# Side-chain changes in a nanobody against a Vibrio CSD domain-containing protein

The site on this CSD domain-containing protein from Vibrio posed a mixed chemical problem. Its strands exposed aromatic and aliphatic side chains beside charged loops, so a binder had to cover a greasy surface while accommodating polar neighbors. Nothing was tested at the bench: all structures and binding outcomes were computed.

Target sequence: MHRLKAQVTWFNQDKRFGFAVPDIVAVDVLINLNLLNTPELVLEVGDRVYVEFQQKDGAFYATNVIPL

Starting nanobody sequence: EVQLVESGGGLVQPGGSLTLSCAASGFTFDDYVMAWYRQAPGKKRELVAAINSDGLEMYMDSVKGRFTISRDNAKNSVYLQMNSLRAEDTAVYYCARISLSPPLEASWGQGTLVTVSS

The two are predicted to dock like this:
């Protein structure tokens, strides 16, 4: 899957997880920064990112997040 | 086998309240994020609220201040208190169990219908 532009819709800084919605695909992508070897990355609601994700069991999980 | 069973849906007037319940079985409730999603006619399923094992709550902006998610680990249950309901809240509401760690897993209930109409 190629990278899609997305917007962070919710994010918890202490637990380093949240959700983003891609611009062209209306799905809620779960982001767990602790699983994405990105210790310096900080996200907040409204941030624009590139997201790569996979679908498992009807849910969508980020496999890579790159800030715009 | 993992089972999630939603209840509490129904017909309610705008401004009204409902409490949805989700009874979970077949797994240790403490190890997952529990969430409520909804699907309105003609739309894709969308996240409404989530609660992690520490009790941290998350809400989409359109329901903040009106909806409250909670969990009771002793009863393996998750609740969604919905207040100040609006017509746009009309949807089938689904309870979901979401793993945050590998192996990545998600389980869904069968849904409960909430209709907000005059």
């Amino acid at each position: 899957m190629h990278r899609l532009k997305a917007q962070v819709t919710w994010f918890n800084q202490d637990k380093r997880f949240g959700f983003a919605v891609p611009d062209i695909v209306a799905v809620d992508v779960l982001i767990n920064l602790n699983l994405l070897n990105t210790p310096e990355l900080v996200l907040e609601v409204g941030d624009r990112v590139y997201v790569e994700f996979q679908q498992k069991d009807g849910a969508f999980y980020a496999t890579n997040v790159i800030p715009l | 086998e993992v089972q999630l069973v939603e209840s509490g849906g129904g017909l309610v007037q705008p401004g009204g309240s409902l409490t949805l319940s989700c009874a979970a079985s077949g797994f240790t409730f403490d190890d997952y994020v529990m969430a409520w999603y909804r699907q309105a006619p003609g739309k894709k399923r969308e996240l409404v609220a989530a609660i992690n094992s520490d009790g941290l709550e998350m809400y989409m902006d359109s329901v903040k201040g009106r909806f409250t998610i909670s969990r009771d680990n002793a009863k393996n249950s998750v609740y969604l208190q919905m207040n100040s309901l609006r017509a746009e809240d009309t949807a089938v509401y689904y309870c979901a169990r979401i793993s945050l760690s590998p192996p990545l897993e998600a389980s869904w209930g069968q849904g409960t219908l909430v209709t907000v109409s005059s």

In the starting model, the nanobody's CDR2 lay against target Trp10, Asn12, Lys15, Phe17 and Phe19. CDR3 covered target Leu30, Leu35 and Tyr61 and formed backbone hydrogen bonds. Each round altered the incumbent, the best design so far, and was judged against it.

## Round 1: L104G

L104G in CDR3 was predicted to impair binding. The leucine had rested on target Tyr61 and made a backbone hydrogen bond to target Lys56, whereas the glycine variant could not be placed reliably. Lost nonpolar surface and a looser loop were both plausible causes.

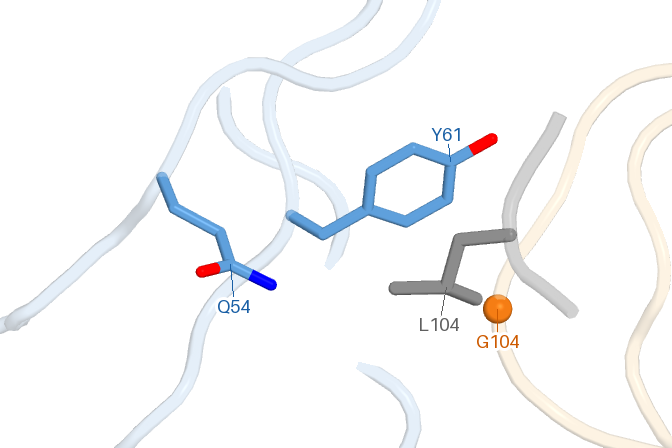
L104G is shown near target Gln54 and Tyr61, with the old side chain in gray, the new residue in orange and the target's residues in blue. In every panel, a dashed line is a polar contact in that particular model; some don't hold up in repeat predictions, and the text doesn't count them.

## Round 2: S101V

S101V in CDR3 left predicted affinity essentially unchanged and was not kept. Serine had only grazed target Leu35, and valine found no consistent partner, suggesting that this side chain contributed little.

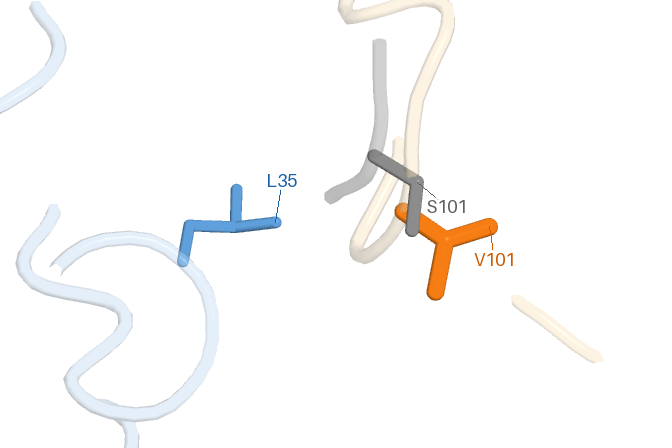
S101V is shown beside target Leu35.

## Round 3: N52Y and M58Y

The CDR2 pair N52Y and M58Y came out behind in the prediction. Binder Asn52 had contacted target Phe17, and binder Met58 had lain across target Trp10 and Phe19. With both tyrosines, no dependable binding mode emerged. The rings may have crowded the interface, but neither could be blamed individually.

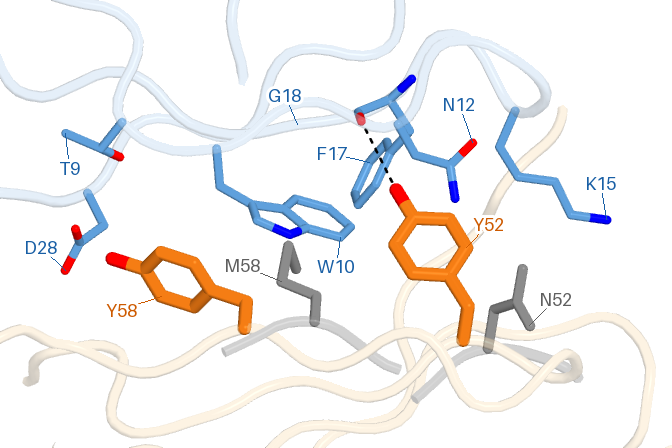
N52Y and M58Y appear among target residues including Trp10, Asn12, Lys15 and Phe17.

## Round 4: I98L

Predicted affinity rose sharply with I98L in CDR3, and this variant became the incumbent. Isoleucine had touched target Tyr61, while leucine reached target Phe19. Binder Val33 and Leu100 also gained contact with target Phe17, and binder Met60 with target Thr9. Moving the side-chain branch farther from the backbone apparently let the nanobody settle more closely on the aromatic patch.

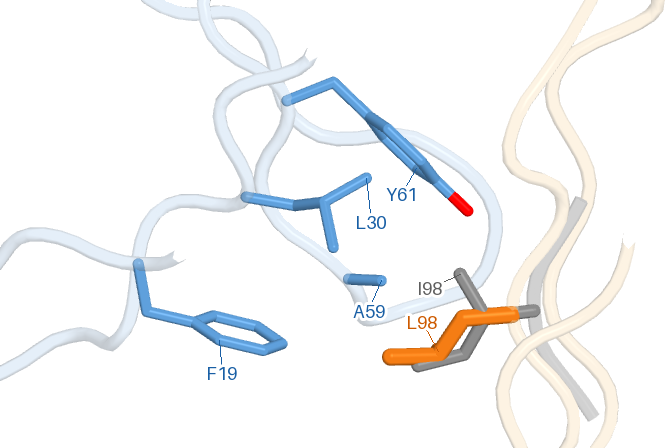
I98L is shown with target Phe19, Leu30, Ala59 and Tyr61.

## Round 5: L98P

The calculation strongly disfavored L98P. Leucine's contact with target Phe19 gave way to an uncertain placement of the whole nanobody. Proline has a shorter reach, lacks an amide hydrogen and restricts the backbone, so it probably distorted the base of CDR3.

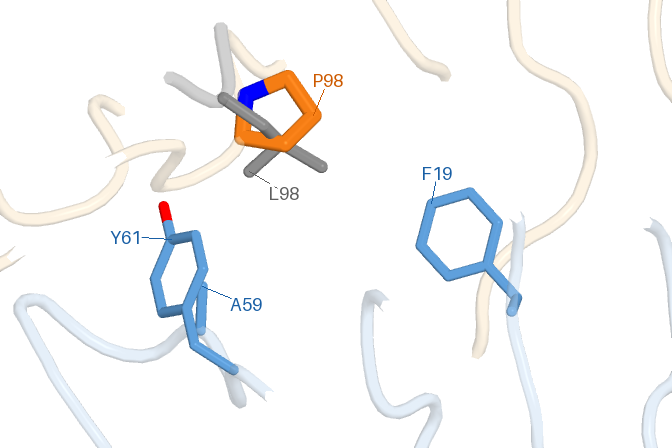
L98P is laid onto the earlier design's pose, near target Phe19, Ala59 and Tyr61.

## Round 6: L100V

L100V in CDR3 was predicted to diminish binding greatly. Valine kept the backbone hydrogen bond to target Asn32 but lost leucine's packing against target Phe17 and Leu30. Binder Met58 and Leu98 also left target Phe19. The shorter side chain seemed to unsettle the hydrophobic center, and new CDR2 contacts with target Phe17 and Lys15 did not compensate.

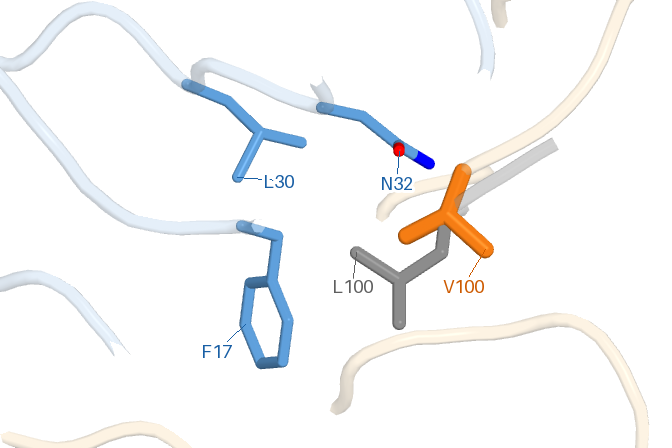
L100V appears with target Phe17, Leu30 and Asn32.

## Round 7: L56E and E57K

With L56E and E57K in CDR2, predicted affinity fell. Binder Leu56 had nestled against target Trp10 and Asn12, whereas glutamate offered only a hydrogen bond to Asn12. Binder position 57 merely brushed Trp10 before and after. Lost packing at position 56 was the likelier cause, although the pair did not isolate it.

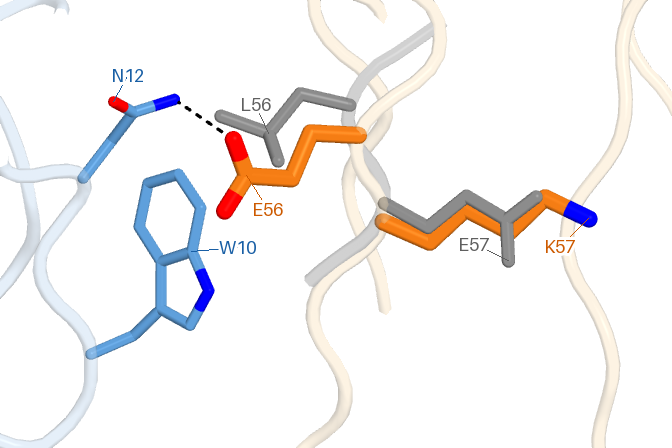
L56E and E57K are shown beside target Trp10 and Asn12.

## Round 8: L56Q

L56Q alone came out behind in the prediction. Glutamine also traded packing against target Trp10 and Asn12 for a hydrogen bond to Asn12, and binder Trp108 lost contact with target Ala59. Because glutamine is neutral, the result pointed to lost hydrophobic contact more than to charge.

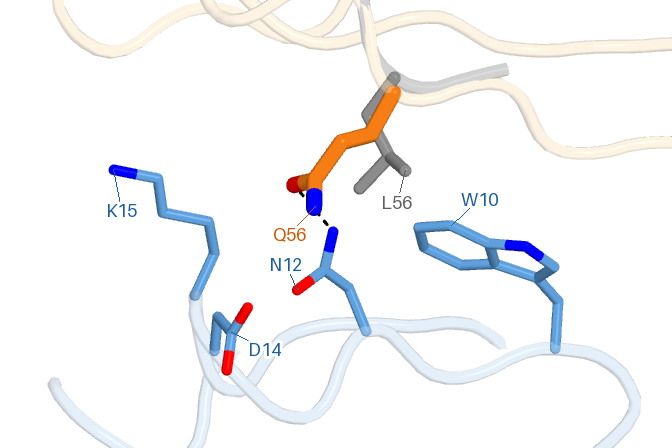
L56Q is shown with target Trp10, Asn12, Asp14 and Lys15.

## Round 9: M58Y and L104G

Combining M58Y and L104G was predicted to impair binding severely. In the incumbent, the methionine covered target Trp10 and Phe19, and the leucine met target Tyr61 and Lys56. The variant gave no trustworthy complex. Disturbing CDR2 and CDR3 together probably removed too much support, though each change's share remained unknown.

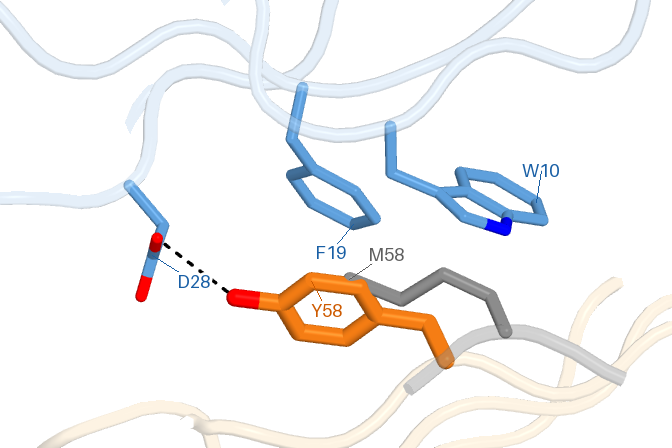
M58Y appears near target Trp10, Phe19 and Asp28.

## Round 10: S99Y and E105D

Predicted affinity fell steeply with S99Y and E105D in CDR3. Binder Ser99 had lightly touched target Leu30 and Tyr61, and binder Glu105 had made a backbone hydrogen bond to Tyr61. The variant's position on the target was unresolved. Tyrosine may have been too large for the serine's space, but an effect of the aspartate could not be excluded.

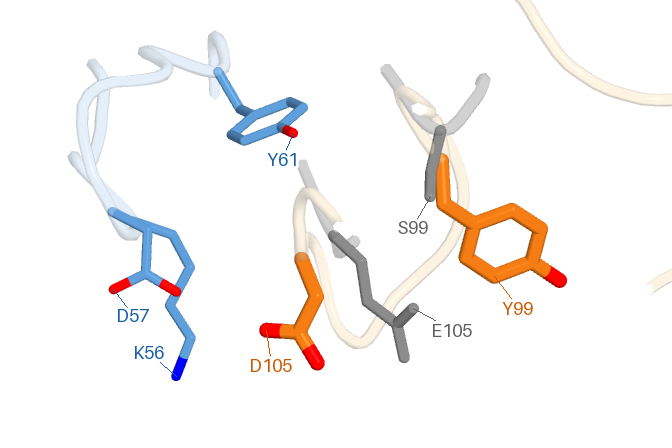
S99Y and E105D are shown with target Lys56, Asp57 and Tyr61.

## Round 11: L56D

L56D was disfavored by the calculation. Aspartate only skimmed target Asn12 and Lys15, giving up leucine's hold on target Trp10. As with glutamate and glutamine, a polar group seemed a poor substitute for hydrocarbon beside the indole ring.

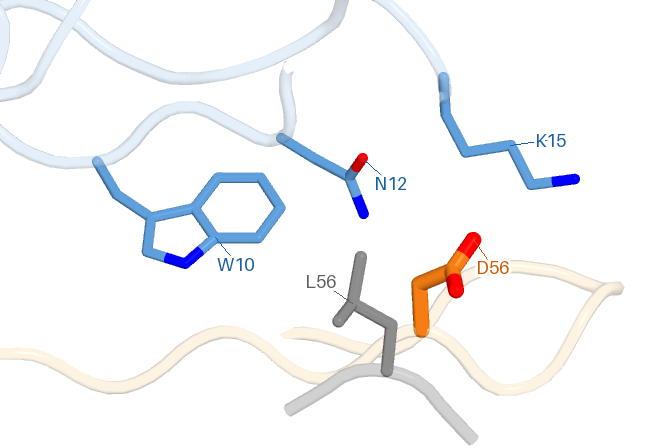
L56D appears beside target Trp10, Asn12 and Lys15.

## Round 12: V33L

V33L in CDR1 was predicted to boost binding and joined I98L in the incumbent. Valine had reached only target Phe17, while the longer leucine spanned Phe17 and Phe19. This broader coverage apparently outweighed binder Leu98 losing target Phe19 and binder Met60 losing target Thr9.

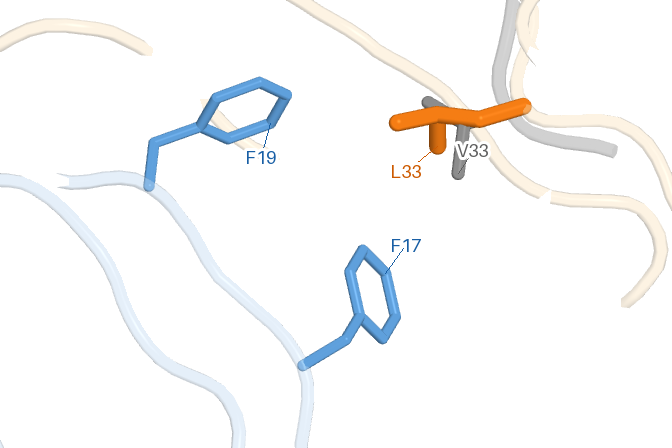
V33L is shown with target Phe17 and Phe19.

## Round 13: E105Y and A106H

The CDR3 pair E105Y and A106H came out far behind in the prediction. The original residues had made backbone hydrogen bonds to target Tyr61 and Asp57, respectively, with the alanine also sitting against Asp57. No reliable arrangement was found for the variant. One or both rings may have kept this stretch of backbone from approaching the target.

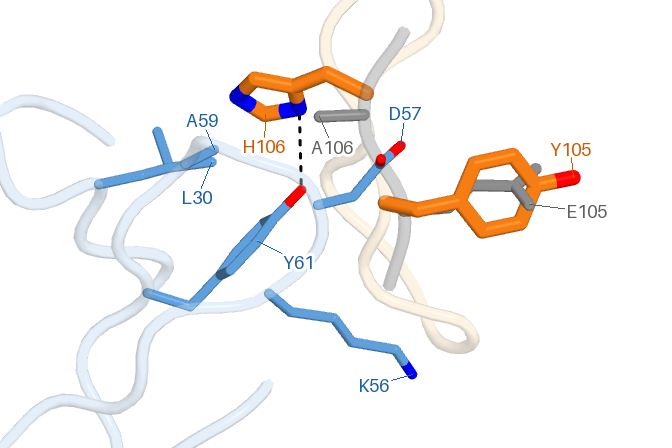
E105Y and A106H appear among target Leu30, Lys56, Asp57, Ala59 and Tyr61.

## Round 14: D54F

D54F in CDR2 caused a large fall in predicted affinity. Aspartate had formed a salt bridge with target Lys15, which phenylalanine scarcely reached. Charge pairing appeared to matter more here than added hydrophobic surface.

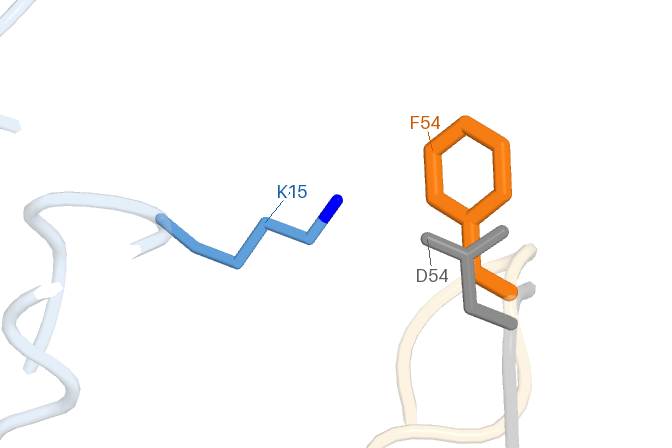
D54F is shown beside target Lys15.

## Round 15: L104M

L104M came out about level in the prediction, so leucine stayed. Methionine preserved the contact with target Tyr61, adding contact with target Leu35 and a backbone hydrogen bond to target Lys56. These additions brought no evident benefit, and either nonpolar side chain seemed adequate.

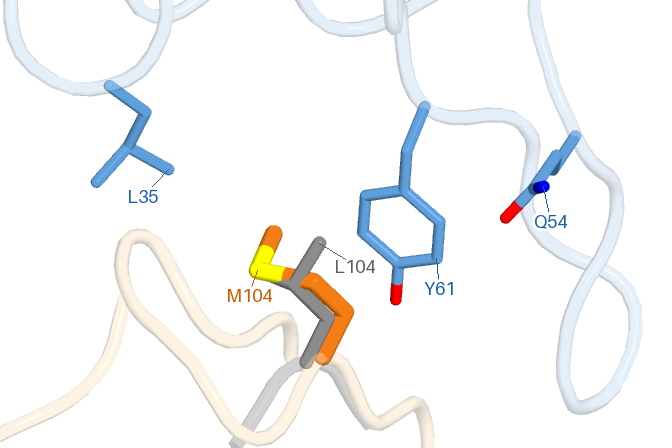
L104M appears with target Leu35, Gln54 and Tyr61.

## Round 16: N52Y and E105G

Together, N52Y and E105G were predicted to improve binding, and both were kept. Binder Tyr52 lay against target Lys15, which asparagine had only grazed. Binder Gly105 retained the backbone hydrogen bond to target Tyr61, a bond that needs no side chain. Binder Leu104 gained target Leu35, while binder Leu56 and Ala106 lost packing with target Phe17 and Asp57, respectively. Neither change could be credited alone, but the tolerance of Tyr52 here cast suspicion on M58Y in round 3.

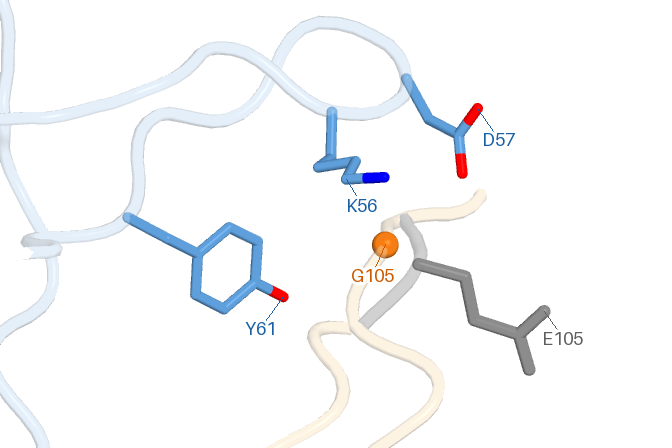
E105G is shown near target Lys56, Asp57 and Tyr61.

## The combined changes: V33L, N52Y, I98L and E105G

The best design of the series carried V33L, N52Y, I98L and E105G, and it came out far ahead of the starting nanobody in the prediction, with a confidently modelled interface.

Final nanobody sequence: EVQLVESGGGLVQPGGSLTLSCAASGFTFDDYLMAWYRQAPGKKRELVAAIYSDGLEMYMDSVKGRFTISRDNAKNSVYLQMNSLRAEDTAVYYCARLSLSPPLGASWGQGTLVTVSS

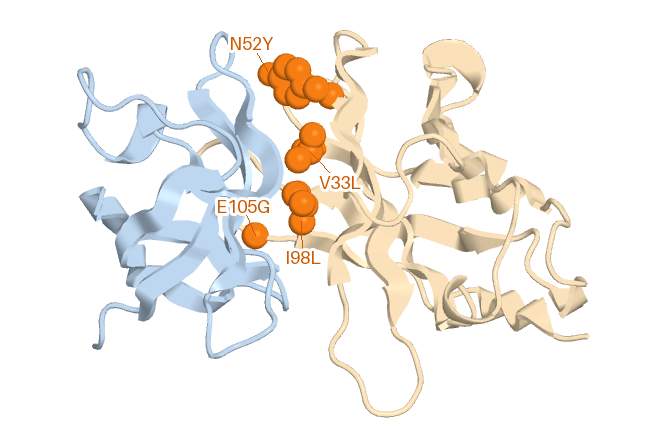
The whole final complex is shown with the target in pale blue, the binder in pale orange and the side chains that differ from the start as orange spheres.

## What this target wants from a binder

The predictions favored aliphatic side chains long enough to cover the target's exposed hydrophobic face. Leucines at binder positions 33, 98 and 100 covered target Phe17, Phe19 and Leu30, supported by framework Leu47. Binder Leu56 and Met58 covered target Trp10, and either leucine or methionine at binder position 104 suited target Tyr61.

Around that center, the favored design paired binder Asp54 with target Lys15 and placed binder Tyr52 against the same lysine. Backbone hydrogen bonds tied binder positions 99, 100, 105 and 106 to target Asn32, Asp57 and Tyr61, with small residues at 99, 105 and 106.

The calculations disfavored polar replacements at binder position 56, phenylalanine at 54, proline at 98, valine at 100 and glycine at 104. Bulky rings at 58, 99, 105 and 106 also looked unfavorable, although that evidence came only from paired changes.